The target is a 4'-phosphopantetheinyl transferase family protein from Streptomyces, or possibly one domain of it.

Target sequence: MHFSLSHSGGGVLLAFAASPVGVDLQRVPNLKVADRVADLLTAEERQELAAHDVLTRPTAFARVWTRKEAYLKGLGMGLGRAPSLDYLGAGEAPVSPAGWCVRDVTAGSGYAAAVAVRLEEVDTI

Starting nanobody, numbered sequentially rather than by an antibody scheme: QLQLVESGGGLVQAGGSMRLSCAASGTIGYFAIGWHRQAPGKQRELVARIIGDRTKYDDSVKGRFTISRDNTKNTVYLQMNSLKVEDTAVYYCAAEDLLSLFDSGSVVEYWGQGTQVTVSS

Predicted complex (target, then binder):
Amino acid sequence: MHFSLSHSGGGVLLAFAASPVGVDLQRVPNLKVADRVADLLTAEERQELAAHDVLTRPTAFARVWTRKEAYLKGLGMGLGRAPSLDYLGAGEAPVSPAGWCVRDVTAGSGYAAAVAVRLEEVDTI
Amino acid sequence: QLQLVESGGGLVQAGGSMRLSCAASGTIGYFAIGWHRQAPGKQRELVARIIGDRTKYDDSVKGRFTISRDNTKNTVYLQMNSLKVEDTAVYYCAAEDLLSLFDSGSVVEYWGQGTQVTVSS
């Protein structure tokens, strides 16, 4: 049994799974913080975020961030893997890395959340 | 607390090359890391910065200096080529904690002690 816990802004998100799992809950930051921290993302993700206007970009950033942090937590590496190494995308749905399923989670106004679960490999003998 | 240790400085002839290293005491994947320099009688100025895969250089060093990072060694490098007398300065490694900025809104910076680079004509 695996679990992941995240908290932000007084909210808590907990997930359990039979395989490795990561979850991230994040309050949407202000524009200045979102733009600054977005420098840690992949070049492709930064380009996708730049297409958003100033009103929507902080929310889009938080979606990319929670997708990425959920995945990194699921890997179990703590802060040891840089957010710029894996593309998960800023689109309507995340791009799941090989062997993983990454999904956005509805978290309420002013928050973003995501979950990542490792897919069980099908053994071909 | 992140600790930063610079190395690789010293005396070099104009036109020569030198590589500075900045070794971090922990993982650097969530930091904006840069090299700054302070020449005698001048204010400290940014020379080069690396964030993720993005690099940025002061105009005075473009084409001559290259910043790079090795995340497995938690080390940032500054390769300095075609050195000039005006590059003489104390070079400092600095790191801004972008995760802390995101989590708390507070800017947290760490600085090394500096390494002297002297370019003689």

All structures and binding changes here are predictions from a computational model, not measurements.

## Y30V

What does Y30V do in the binder's CDR1? The mutant comes out behind the starting design, our first reference, in the prediction. Y30 lies against target W65, E69, L79 and P83 and hydrogen-bonds to E69. Valine reaches only target L40 and L79, and although binder L101 gains target V33, that apparently cannot replace the ring and hydroxyl.

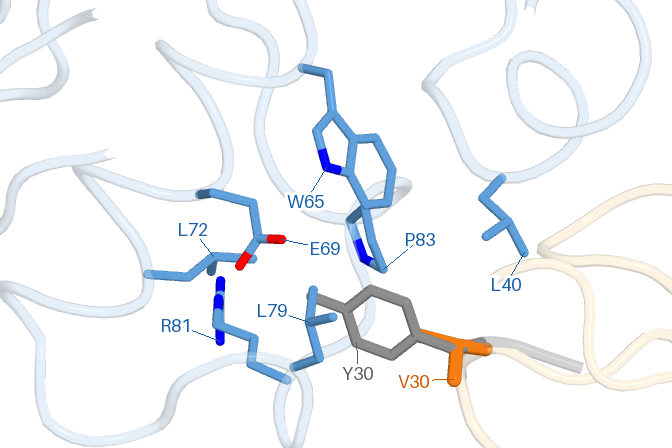
Y30V is shown with the old side chain gray, the new one orange, and target residues including W65, E69 and L79 blue. In every panel, a dashed line is a polar contact in that particular model; some don't hold up in repeat predictions, and the text doesn't count them.

## Y30V/R54E/F102W

What if two more mutations join it, in Y30V/R54E/F102W? The set is predicted to be very harmful, and no reliable pose emerges. Binder R54 had paired with target D39, which glutamate might repel. Binder F102 had nestled among target Q26, P29, V37, F61 and W65, where tryptophan may not fit. Neither effect is isolated.

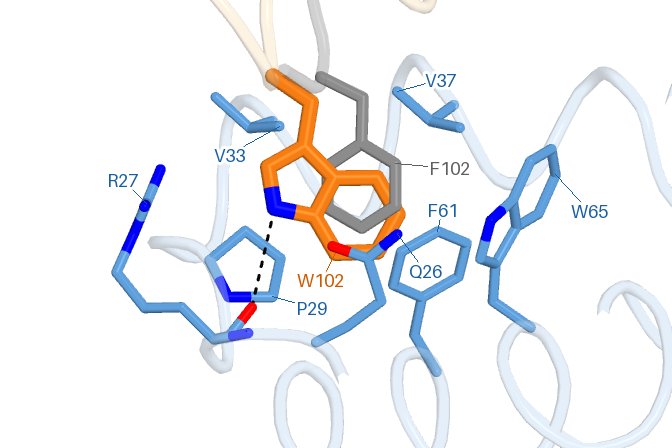
F102W is shown among target Q26, P29, V37, F61 and W65.

## I51Y/D53A

How does CDR2 respond to I51Y/D53A? This mutant falls far behind in the prediction and cannot be placed with confidence. In the reference, binder I51 rests on target D39 and L40, while binder D53 forms a salt bridge with target R46. Tyrosine's bulk, alanine's lack of charge, or both could be responsible.

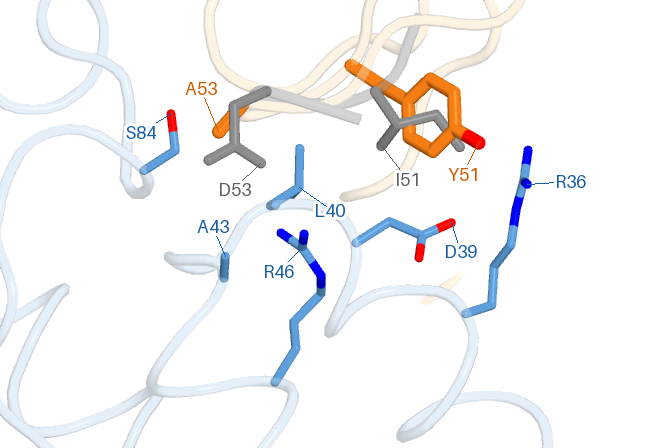
I51Y/D53A appears with target D39, L40 and R46.

## D53I/R54L

Can hydrophobic residues replace two charges, as in D53I/R54L? The exchange is predicted to be harmful. Binder I53 only grazes target A43 and R46, and binder L54 leans on target D39 and R46. Both salt bridges disappear, and nonpolar contact seems a poor substitute on this charged patch.

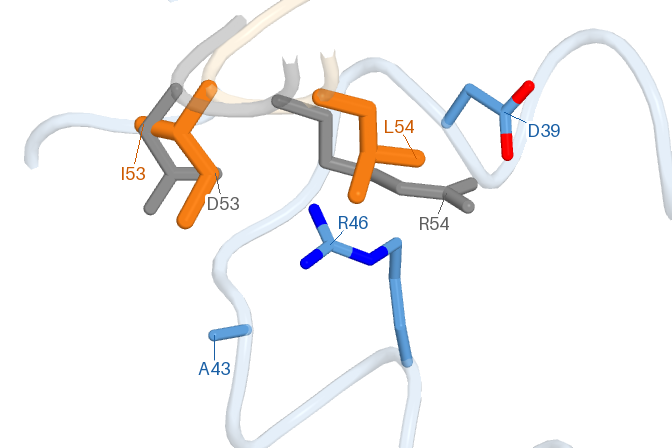
D53I/R54L is drawn beside target D39, A43 and R46.

## G29A/D53E/R54K

What about the conservative set G29A/D53E/R54K? It comes out ahead in the prediction and becomes the reference. Binder A29 settles against target A82, which glycine only brushed. Binder E53 trades the salt bridge with target R46 for contact with target S84. Binder K54 still pairs with target D39 but no longer sits near the positive R46. Added packing and reduced repulsion are both plausible, though no single mutation can be credited.

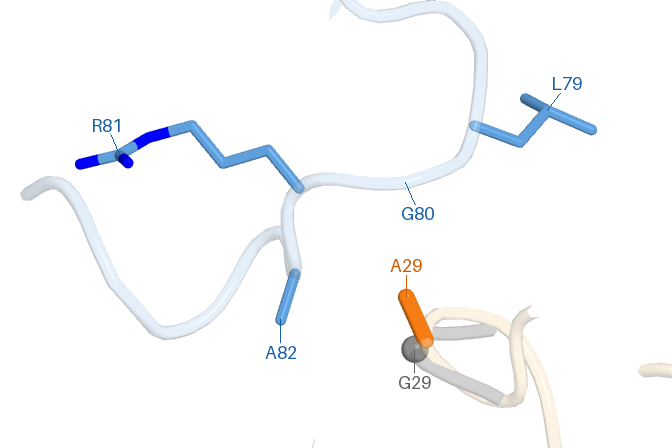
G29A is shown by the target loop from L79 to A82.

## T27M/I51V

How does T27M/I51V fare? The pair is predicted to be helpful and is carried into the reference. In CDR1, T27 touched target L79 and hydrogen-bonded to its backbone; methionine gives up that bond but lies across both L79 and G80. Binder V51 keeps isoleucine's contacts with target D39 and L40. The gain could reflect wider loop coverage or an easier fit at 51.

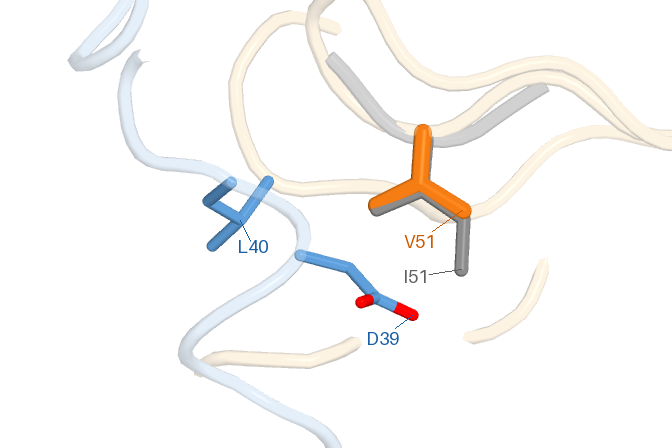
I51V appears next to target D39 and L40.

## F31W/V51W

What happens with two tryptophans, F31W/V51W? The prediction puts this mutant far behind, without a dependable pose. Binder F31 had skimmed target L40, and binder V51 had touched both L40 and D39. Enlarging two side chains that face the same helix may overcrowd it.

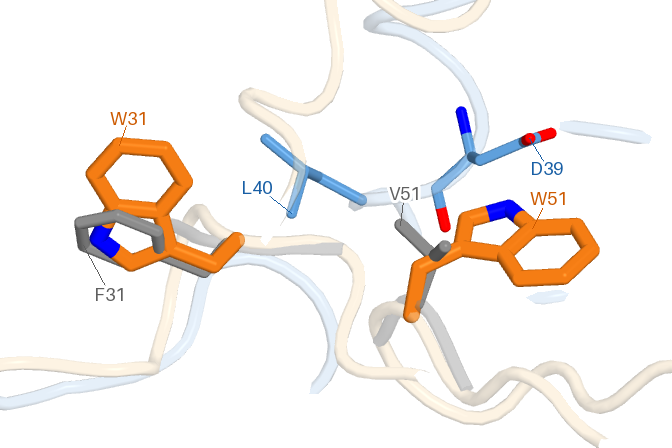
F31W/V51W is laid onto the reference's pose beside target D39 and L40.

## A29V

Does a branched side chain matter in A29V? The mutation is predicted to be harmless but no improvement, so the reference keeps alanine. Either residue contacts target A82, suggesting that the extra methyl groups find little to do. Binder Y30 loses its packing against target E69 at no evident net cost.

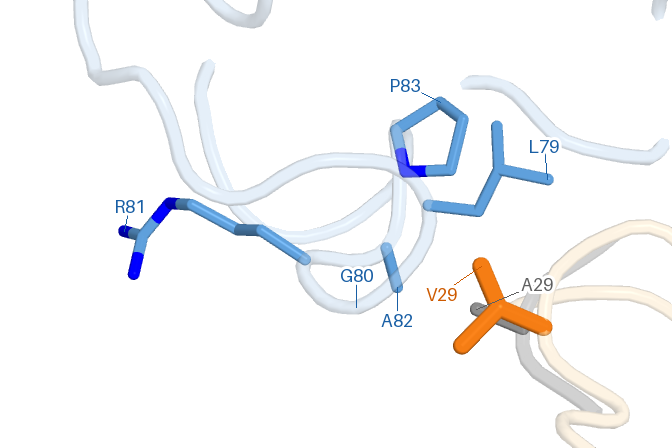
A29V is drawn with target residues L79 through P83.

## F31V/L98N

Where does F31V/L98N land? It ends up far behind in the prediction, with its binding mode unresolved. L98 in the binder's CDR3 had rested on target L40, with binder F31 at the edge of that contact. Shrinking one and making the other polar may leave L40 poorly covered.

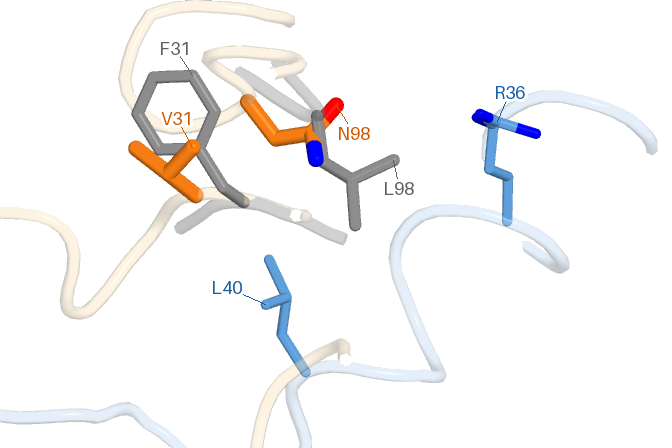
F31V/L98N is shown near target R36 and L40.

## G52Y

What follows when G52Y gives a CDR2 glycine a ring? The change is predicted to be strongly harmful. Glycine lay lightly against target D39, L40 and S84, whereas tyrosine presses on L40 and A82. Binder A29, Y30 and L99 lose packing with target A82, E69 and L79 respectively, and binder K54 approaches the like-charged target R46. Binder Y30 gains target L40 and binder R49 pairs with target D39, but overall the ring seems to disturb the fit.

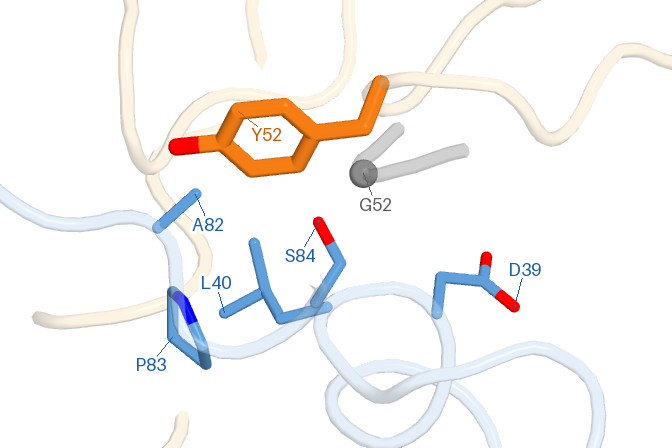
G52Y appears among target D39, L40, A82 and S84.

## V51H

How is a polar ring received in V51H? The mutant trails far behind in the prediction. Histidine touches and hydrogen-bonds to target D39 but abandons valine's contact with target L40. Binder M27 and Y30 also lose packing on target L79 and E69, respectively. A new hydrogen bond apparently does not repay those losses.

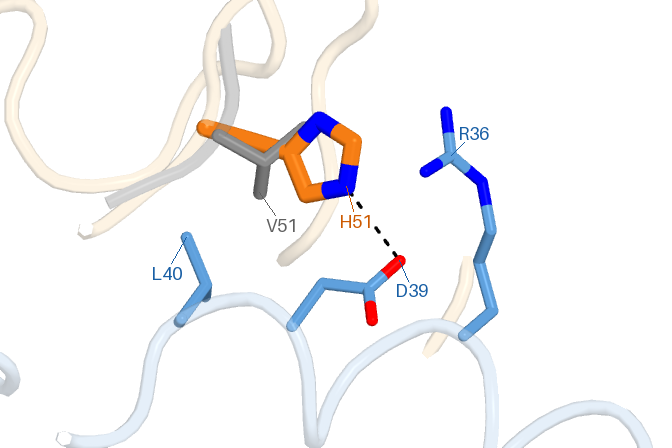
V51H is drawn with target R36, D39 and L40.

## L98W

What does a larger hydrophobic residue bring in L98W? It is predicted to be very harmful. Leucine contacts target L40, while tryptophan spreads over R36, V37, D39 and L40. The contacts alone do not explain the result, though the ring may be too bulky here.

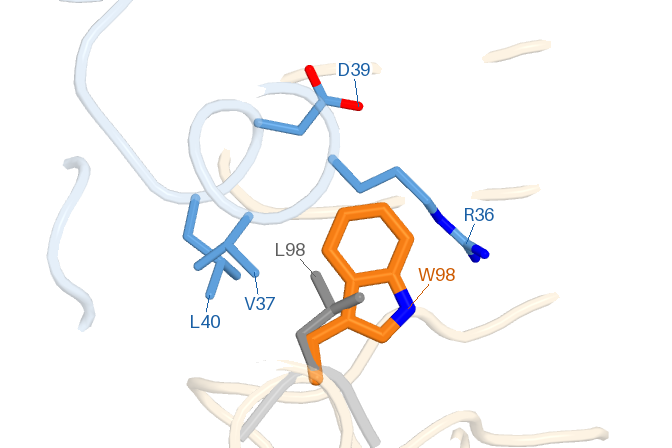
L98W is shown against target R36, V37, D39 and L40.

## Y30A/L98P

And Y30A/L98P? This mutant comes out far behind in the prediction, and its position on the target is uncertain. Alanine cannot supply Y30's aromatic packing or its hydrogen bond to target E69. Proline removes the leucine that met target L40 and may also reshape CDR3.

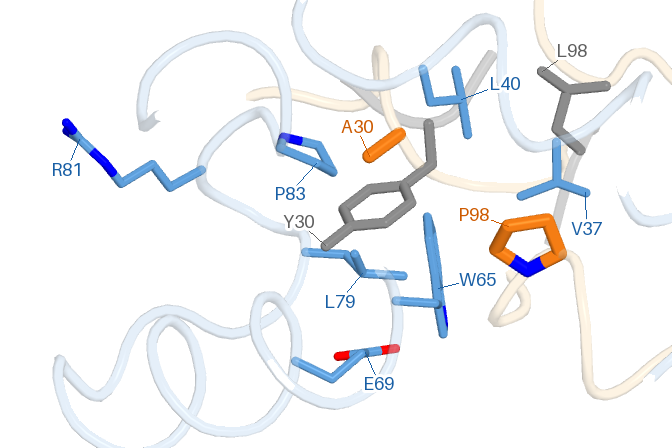
Y30A/L98P appears with target L40, W65, E69 and L79.

## F102M

What if F102M swaps a CDR3 ring for a flexible chain? The mutation is predicted to be helpful, giving a new reference. Methionine meets the same target residues as phenylalanine: Q26, P29, V37, F61 and W65. Neighbouring binder L101 gains target V33 and V37, so the flexibility may let the loop settle more closely.

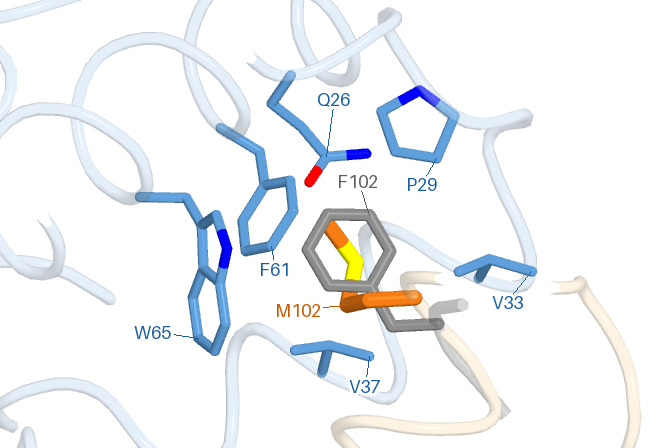
F102M is drawn among target Q26, P29, V33, V37, F61 and W65.

## K54R/M102F/V107A

How does K54R/M102F/V107A compare? It comes out behind in the prediction, so the reference stands. Binder R54 keeps the salt bridge to target D39 but again lies against the positive R46. Binder F102 retains methionine's partners while binder L101 loses target V37, and V107A removes a faint contact with target R36. This fits the earlier results at 54 and 102, though the effects cannot be separated.

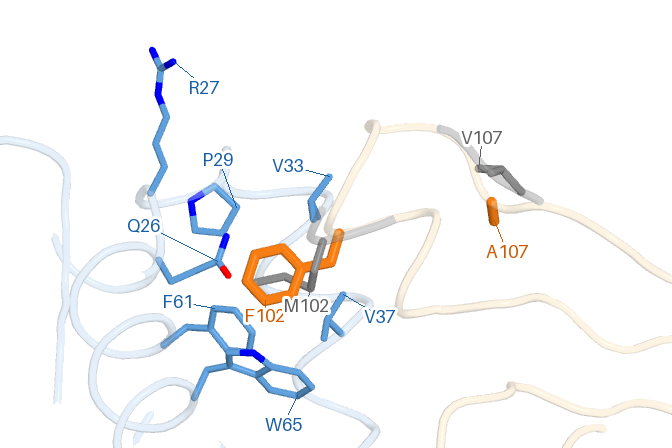
M102F/V107A is shown with target P29, V33, V37, F61 and W65.

## Y30I/E96D

What is the effect of Y30I/E96D? The pair is predicted to be highly harmful. Like valine, binder I30 reaches only target L40 and L79, with no hydrogen bond to E69. Binder M27 loses target L79, while binder L98 gains target R36. Binder D96 preserves glutamate's salt bridge to R36, so the missing tyrosine is the likelier cause.

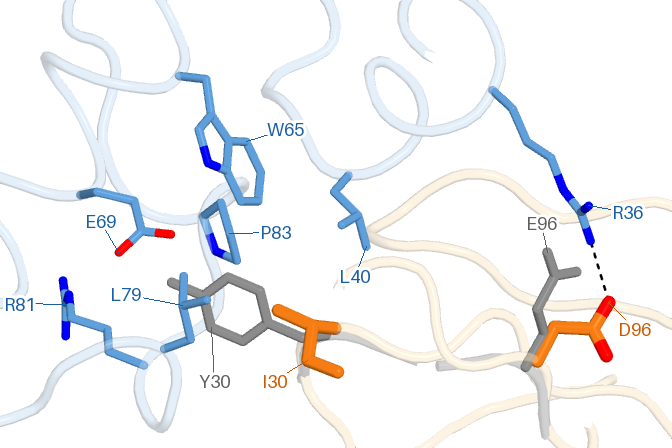
Y30I/E96D appears with target R36, L40, W65, E69 and L79.

## What the predictions favor

The best design carries T27M/G29A/I51V/D53E/R54K/F102M and comes out far ahead of the start in the prediction, with a confidently modelled interface.

Final sequence: QLQLVESGGGLVQAGGSMRLSCAASGMIAYFAIGWHRQAPGKQRELVARIVGEKTKYDDSVKGRFTISRDNTKNTVYLQMNSLKVEDTAVYYCAAEDLLSLMDSGSVVEYWGQGTQVTVSS

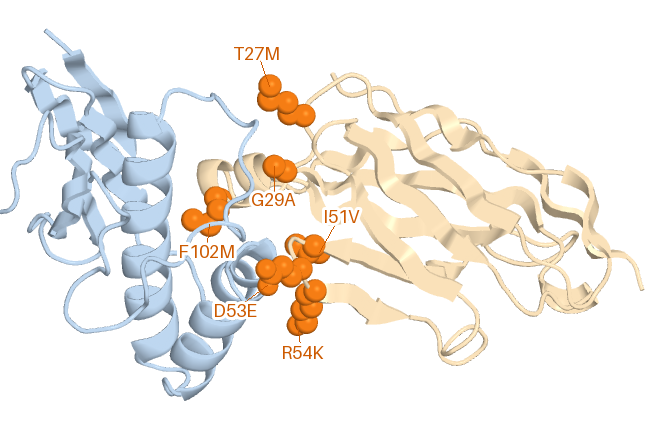
The final complex shows the target in pale blue, the binder in pale orange and the mutated side chains as orange spheres.

The predictions favor tyrosine at binder position 30, lying against target W65, L79 and P83 and hydrogen-bonding to E69. At binder position 102 they prefer methionine to phenylalanine for the pocket around target V37, F61 and W65. Target L40 appears best covered by modest aliphatic residues, binder V51 and L98, with glycine kept at 52.

Around these, binder K54 and E96 pair with target D39 and R36, while binder M27, A29 and E53 meet the target loop from L79 to S84, though their individual contributions remain uncertain. The predictions argue against small aliphatic residues at 30, bulky rings at 51, 52 or 98, and removing both charges at 53 and 54.